# Designing an antibody Fv against bacterial large ribosomal subunit protein bL17

Target sequence: MRHRKDIRKLGRTKAHRKALIRNMAISFFQYGKIETTESKAKELKRTVESIISLGKKGDLASYRKINAIINHKPTLKKIKEIAERYKDRNGGYTQIIKLSSRKGDNAEQAIIKLV

Starting Fv, numbered sequentially along each chain: VH: QVQLVQSGAEVKKPGSSVKVSCKASGGTLRNSKISWVRQAPGQGLEWMGWIISSFDRINYAQKFQGRVIITADESSNTAYMELNSLKSEDTAVYYCAKQKLEVYTGGREEPADNKEIWGQGTMVTVSS VL: DIVLTQTPLSLPVSLGDQASISCRSSQSLLNSNGNNYLHWYLQKPGQSPKLLIYKGSNRASGVPDRFSGSGSGTDFTLKISRVEAEDLGVYFCSQDFSPDDYTFGAGTKLELK

A model of the two together, with the target as the first chain:
């Protein structure tokens, strides 16, 4: 049985991670690309492509799932537009290109964009 | 196999501009970094900047910021470097170089390669 | 800017000699992923530079195994085990550690005695 302290820490970490991914997704759908670390770009890719697939399906249940992730009305509207753009494409809606590290912090950088 | 063919030699007056082209044949500029490097006569190599056109990402060396414009046209498979306000010190051979970058699309990974392709160079002479 | 210092600037050799060229960086070129962002080029007279060694020690395609790169962090060495006539020219080290700061060493001219 896990300690109450451990559950609380995990819950805060999960909530912080969920908010980070949501904020990156909002920016991504607004601008069509973002520059971030390679690991964050790969994590975002999974979320964004799942959202686009749900948007293509387009039923009420799908948009409820999207809203559970995003919960941001202007972004939901943008997702509808993007889903229509990819109606004839089956997966692979984003690309990631790797850059060299940022000077001074060694974090590998990448750009993730809509195809 | 990929080759980079650059535009021909140019003679320019001080204060003018030059635009050098770099066309890829046998391959694509897509998902590649196109770098511009110059070499004054008898001197070493100096990086000017690069472009990744498919991602709309451009970096300039600080020395050339404000004087250099790097662009690409994917439809013609050609990259360009324009250097403005030319001085005699800008007399050099200008090279483009191409390296394929690692790209990840739809769970498919397109690896970088260990091959870097250079253009033949373009001599730009700036004299009064 | 990251400064690369090559030594020697001129290296007279006889054919068949071993040659060794040093490149020292003003800061570490070692990424947390274990890669050194230091590369070696050869420029033969009248030609464009050609990549020999990438990421410190990896030979580019078509480069003979008499060329080897070693070192890490700030100190790097290019060695040629037996110099051939086709190896004569100017050798440059370069770094692309960050996207906005690419630099080259001043070059080492490998020439016959």
């Amino acid at each position: 049985m896990r300690h109450r302290k451990d559950i609380r820490k995990l819950g805060r970490t999960k909530a912080h991670r969920k908010a980070l991914i949501r904020n990156m997704a909002i920016s991504f759908f607004q601008y069509g690309k973002i520059e971030t670390t390679e690991s964050k770009a790969k994590e975002l890719k999974r979320t964004v492509e799942s959202i686009i697939s749900l948007g293509k399906k387009g039923d009420l249940a799908s948009y409820r799932k999207i809203n559970a992730i995003i919960n941001h009305k202007p972004t939901l509207k943008k997702i509808k537009e993007i889903a229509e753009r990819y109606k004839d494409r089956n997966g692979g809606y984003t690309q990631i290109i790797k850059l060299s590290s940022r000077k001074g912090d060694n974090a590998e950088q990448a750009i993730i964009k809509l195809v | 196999q990929v080759q980079l063919v650059q535009s021909g030699a140019e003679v320019k007056k001080p204060g003018s501009s030059v635009k050098v082209s770099c066309k890829a044949s046998g391959g694509t500029l897509r998902n590649s970094k196109i770098s511009w490097v110059r070499q004054a006569p008898g001197q070493g190599l100096e990086w000017m900047g690069w472009i990744i056109s498919s991602f709309d990402r451009i970096n300039y060396a600080q020395k050339f910021q404000g004087r250099v414009i790097i662009t690409a046209d994917e439809s013609s498979n050609t990259a360009y470097m324009e250097l403005n306000s030319l001085k005699s010190e800008d007399t050099a051979v200008y090279y483009c170089a191409k390296q394929k970058l690692e790209v990840y699309t739809g769970g498919r990974e397109e690896p970088a390669d260990n091959k870097e392709i250079w253009g033949q160079g373009t001599m730009v002479t700036v004299s009064s | 800017d990251i400064v690369l210092t090559q030594t020697p600037l001129s290296l007279p050799v006889s054919l068949g000699d071993q040659a060794s060229i040093s490149c020292r960086s003003s800061q570490s070129l070692l990424n947390s992923n274990g890669n050194n962002y230091l590369h070696w080029y050869l420029q033969k007279p009248g030609q464009s530079p050609k990549l020999l060694i990438y990421k410190g020690s990896n030979r580019a395609s078509g480069v003979p195994d008499r060329f080897s790169g070693s070192g890490s962090g700030t100190d790097f060495t290019l060695k040629i085990s037996r110099v051939e006539a086709e190896d004569l020219g100017v050798y440059f080290c370069s770094q692309d550690f960050s996207p906005d700061d690419y630099t080259f060493g001043a070059g080492t001219k490998l020439e016959l005695k």

All complexes here are computer models, and every binding outcome is a prediction from them, not a measurement.

## CDR-L1

What happens with valine in place of VL Asn31, which hydrogen-bonds to the target's Ser101 and Asn106 backbone? Computed binding is level with the parent, the best design so far, which stays. Valine only grazes the target's Asn106 and Glu108, so those bonds seem dispensable.

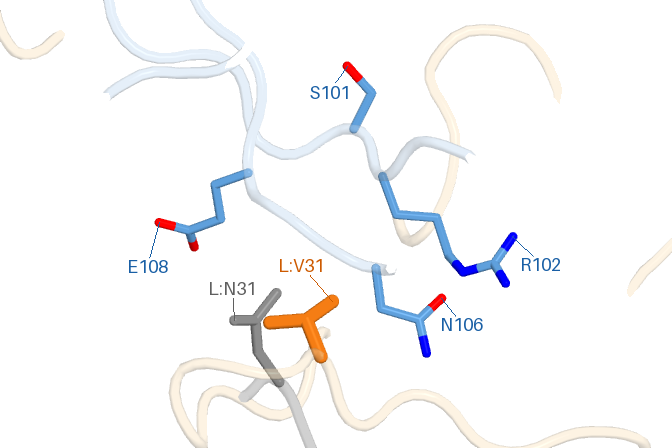
Valine (orange) in place of VL Asn31 (gray), with target Ser101, Asn106 and Glu108 (blue). Only one of the repeated predictions is pictured each time, with dashes for its possible hydrogen bonds; the text goes by what most predictions agree on, which may be fewer bonds.

How does phenylalanine fare in place of VL Tyr37, which rests on target Ser100 and hydrogen-bonds to Glu108? Predicted binding holds steady, and the parent stays. The ring still meets Ser100, suggesting that the hydroxyl adds little.

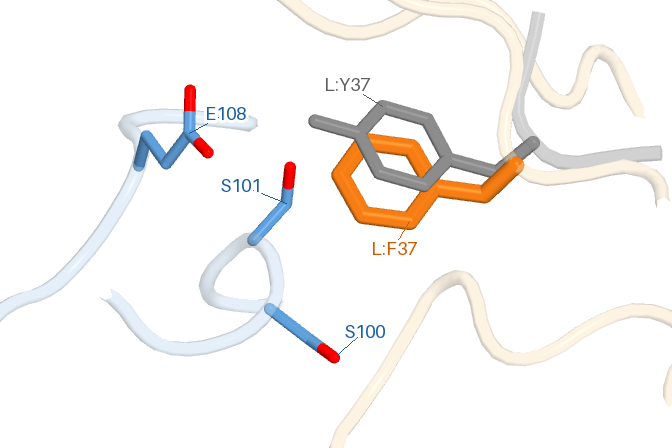
Phenylalanine in place of VL Tyr37, with target Ser100 and Glu108.

## The heavy-chain loops and their light-chain neighbors

What comes of combining serine in place of VH Asn31, tryptophan in place of VH Glu102, glutamate in place of VL Ser32 and glycine in place of VL Phe97? In the parent, VH Glu102 salt-bridges target Lys98, VH Asn31 grazes Gln95 and Ile97, and both VL residues contact Asn106. Computed binding goes down, and the set is dropped. Tryptophan keeps a backbone bond to Lys98 but cannot pair with its charge, and glycine gives up packing on Asn106. Either loss could contribute.

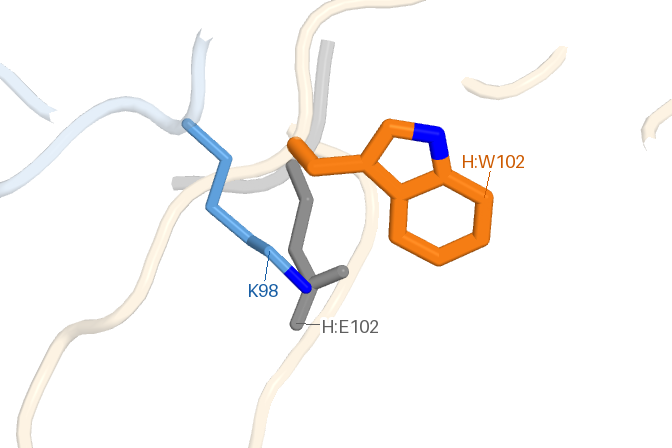
Tryptophan in place of VH Glu102, with target Lys98.

What about valine in place of both VH Arg57 and VH Leu101? The arginine salt-bridges target Glu35 and lies against Ile111, while the leucine touches Ile97. This pair is inferior by the score and is discarded. Both valines keep the nonpolar contacts, making the lost salt bridge a plausible, though untested, cause.

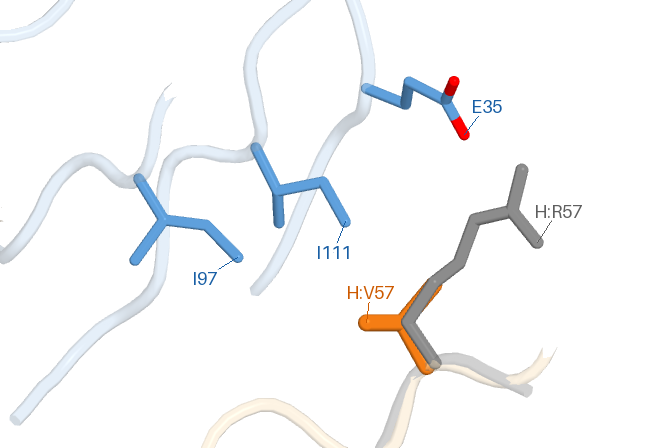
Valine in place of VH Arg57, with target Glu35, Ile97 and Ile111.

And isoleucine alone in place of VH Leu101, against target Ile97? Computed binding barely moves, so leucine stays. Isoleucine covers the same residue, and either shape apparently suits this nonpolar spot.

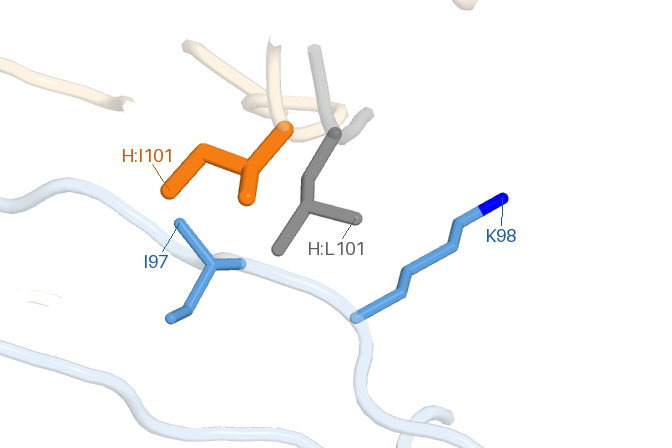
Isoleucine in place of VH Leu101, with target Ile97 and Lys98.

## CDR-H3 and CDR-L3

What follows from proline in place of VH Thr105, with tyrosine in place of VL Phe97? The threonine packs and hydrogen-bonds with target Gln95, and the phenylalanine contacts Ser101 and Asn106. Computed binding goes down sharply, and neither is kept. The complex cannot be modeled reliably. Proline may distort the loop, but this step cannot separate the replacements.

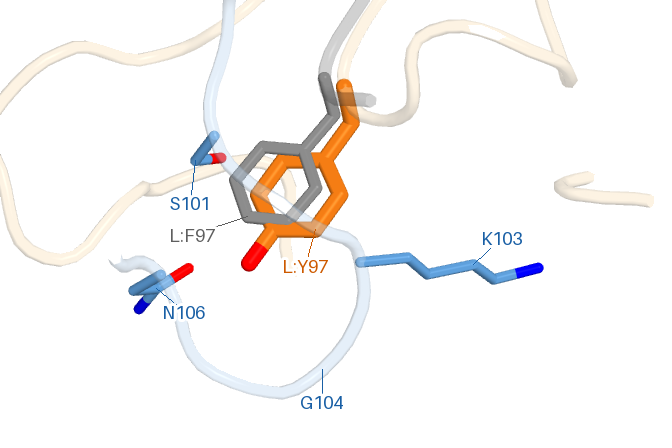
Tyrosine in place of VL Phe97, laid onto the parent's pose near target Ser101, Lys103 and Asn106.

How about valine in place of VH Glu109, which has no stable contact, with threonine in place of VL Pro99, which brushes target Ser100 and Ser101? The pair is predicted to boost binding and becomes the parent. Threonine settles against Ser100 and bonds backbone to backbone with Ser101, plausibly using the amide hydrogen that proline lacks. Valine makes no lasting contact here, so its share is unclear.

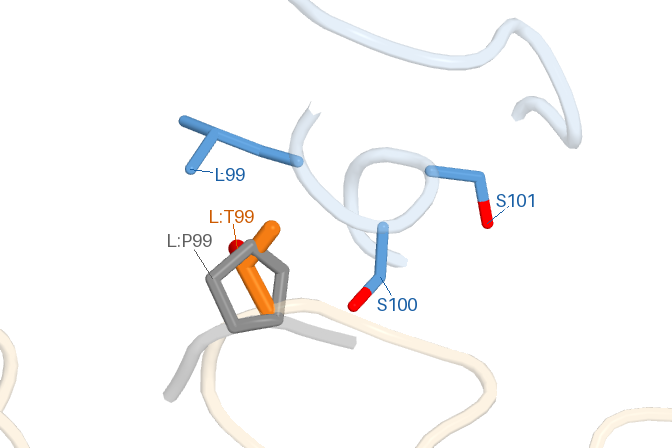
Threonine in place of VL Pro99, with target Leu99, Ser100 and Ser101.

What does leucine do in place of VH Thr105, the partner of target Gln95? It is predicted to diminish binding greatly, and threonine stays. No dependable pose emerges. Threonine's hydrogen bond also vanished in the VL Tyr37 step without a predicted cost, so size or loop shape may matter more.

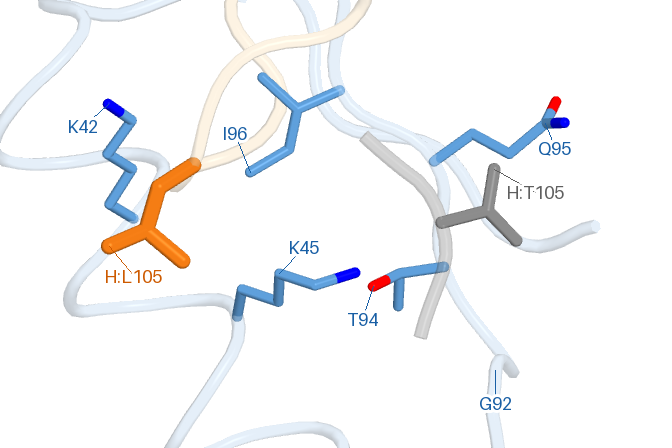
Leucine in place of VH Thr105, laid onto the parent's pose near target Lys45, Gln95 and Ile96.

## Around the target's Glu38 and Lys42

What results from lysine in place of VL Asn33, which hydrogen-bonds to target Glu108? Computed binding is essentially unchanged, and the parent stands. Lysine forms salt bridges with target Glu38 and Glu108, but repulsion from the target's nearby Lys98 may offset them.

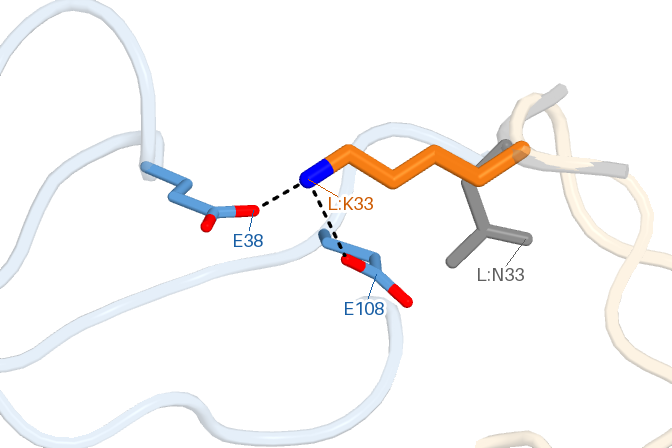
Lysine in place of VL Asn33, with target Glu38 and Glu108.

And arginine in place of VH Tyr104, which lies against target Lys42, Ile96 and Lys98 and bonds to the Ile96 backbone? The variant is far inferior by the score and is set aside. Its pose is uncertain, but a positive charge probably suits those lysines poorly, whereas a ring can rest on their hydrocarbon stems.

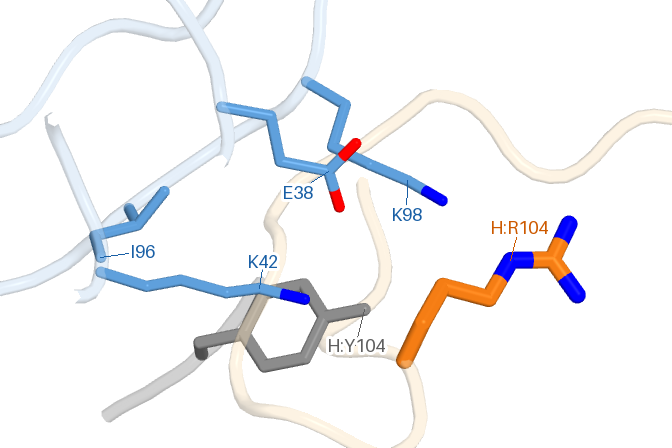
Arginine in place of VH Tyr104, laid onto the parent's pose near target Lys42, Ile96 and Lys98.

## Along the target's strands

What happens with tryptophan in place of VH Phe55, lysine in place of VH Arg57, phenylalanine in place of VH Arg108 and lysine in place of VL Asn33? VH Phe55 covers target Gln95, Ile96, Ile97, Ile111 and Lys113, while VH Arg108 has no stable partner. VH Arg57 pairs with target Glu35, and VL Asn33 with Glu108.

Computed binding goes up, making this the parent. Tryptophan covers the same patch, VH Lys57 keeps the Glu35 salt bridge, and VL Lys33 reaches Glu38 and Glu108. The pose shifts: VH Phe108 meets target Lys42 and Ile96, and the backbones of VH Gly106 and Gly107 bond to Lys45 and Ile96, respectively. The added packing may help, but no replacement can take sole credit.

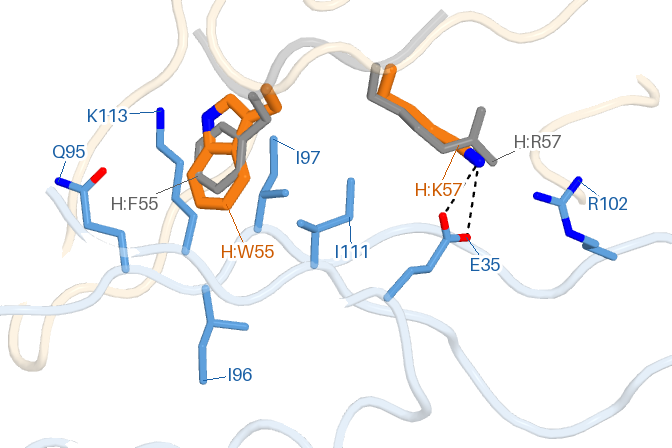
Tryptophan in place of VH Phe55 and lysine in place of VH Arg57, with target Glu35, Ile97 and Ile111.

How does isoleucine fare in place of VH Pro111, which makes no steady contact? It is superior by the score and is carried forward. Isoleucine only skims target Lys98 and Leu99, but VH Phe108 gains packing on Lys45, and VL Thr99 adds hydrogen bonds to Ser100 and Ser101. The benefit may be indirect, through a loop freed from proline.

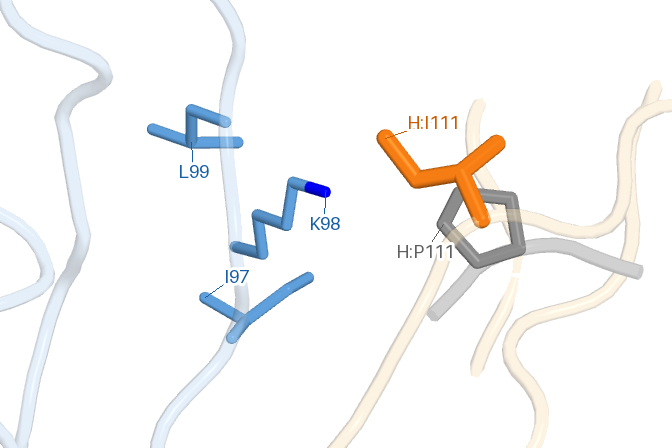
Isoleucine in place of VH Pro111, with target Lys98 and Leu99.

What about aspartate in place of VH Gly107, leucine in place of VH Ile111, and glutamate in place of both VL Asp96 and VL Asp101? The glycine bonds to the target's Ile96 backbone and the isoleucine skims Lys98 and Leu99. VL Asp96 grazes target Ser100, and VL Asp101 touches Lys103.

Computed binding goes down steeply, and the parent stays. The new aspartate salt-bridges target Lys45 but sits near the like-charged Glu49, and VH Gly106 loses its Lys45 bond. Leucine loses touch with the target, while the glutamates keep the old contacts. Repulsion or loop strain could be responsible, though neither is isolated.

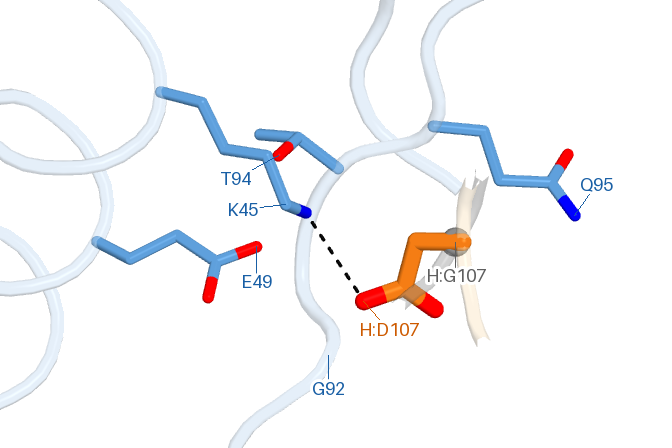
Aspartate in place of VH Gly107, with target Lys45, Glu49 and Gln95.

What does tyrosine do in place of VH Phe108, which rests on target Lys42, Lys45 and Ile96? Predicted binding stays level, so phenylalanine remains. The contacts are the same, suggesting that the ring does the work.

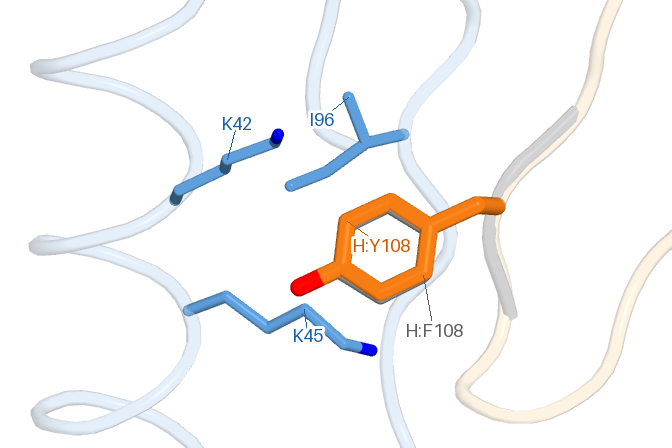
Tyrosine in place of VH Phe108, with target Lys42, Lys45 and Ile96.

## What bL17 asks of a binder

The best design, far superior to the start in computed binding, comes from the step that introduced VH Ile111: VH: QVQLVQSGAEVKKPGSSVKVSCKASGGTLRNSKISWVRQAPGQGLEWMGWIISSWDKINYAQKFQGRVIITADESSNTAYMELNSLKSEDTAVYYCAKQKLEVYTGGFVEIADNKEIWGQGTMVTVSS VL: DIVLTQTPLSLPVSLGDQASISCRSSQSLLNSKGNNYLHWYLQKPGQSPKLLIYKGSNRASGVPDRFSGSGSGTDFTLKISRVEAEDLGVYFCSQDFSTDDYTFGAGTKLELK

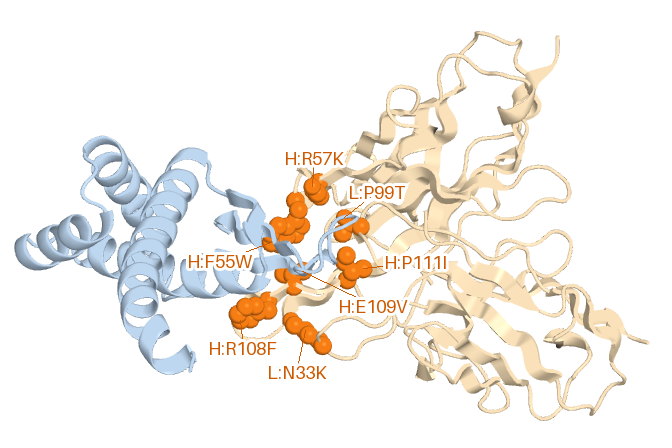
The final complex, with target pale blue, binder pale orange and side chains that differ from the start as orange spheres.

The predictions favor nonpolar cover for the target's Gln95 to Ile97 stretch and Ile111: an aromatic ring at VH 55, and leucine or isoleucine at VH 101. They also favor a ring at VH 108 against target Lys42, Lys45 and Ile96. In the final model, VH Val109 packs on Gln95 and Ile97 and pairs with the backbone of Ile96 and Lys98, while VH Gly107 also bonds to Ile96.

Around this core, the favored design has a positive side chain at VH 57 for target Glu35, threonine at VL 99 along Leu99 to Ser101, and isoleucine in place of VH Pro111. CDR-L1 tolerates varied side chains, and extra salt bridges there bring no predicted gain alone.

The models argue against arginine at VH 104 and leucine at VH 105, both tested before the pose shifted. Proline at VH 105, aspartate at VH 107 and losing the charge at VH 57 also merit caution, though each was tried only alongside other replacements.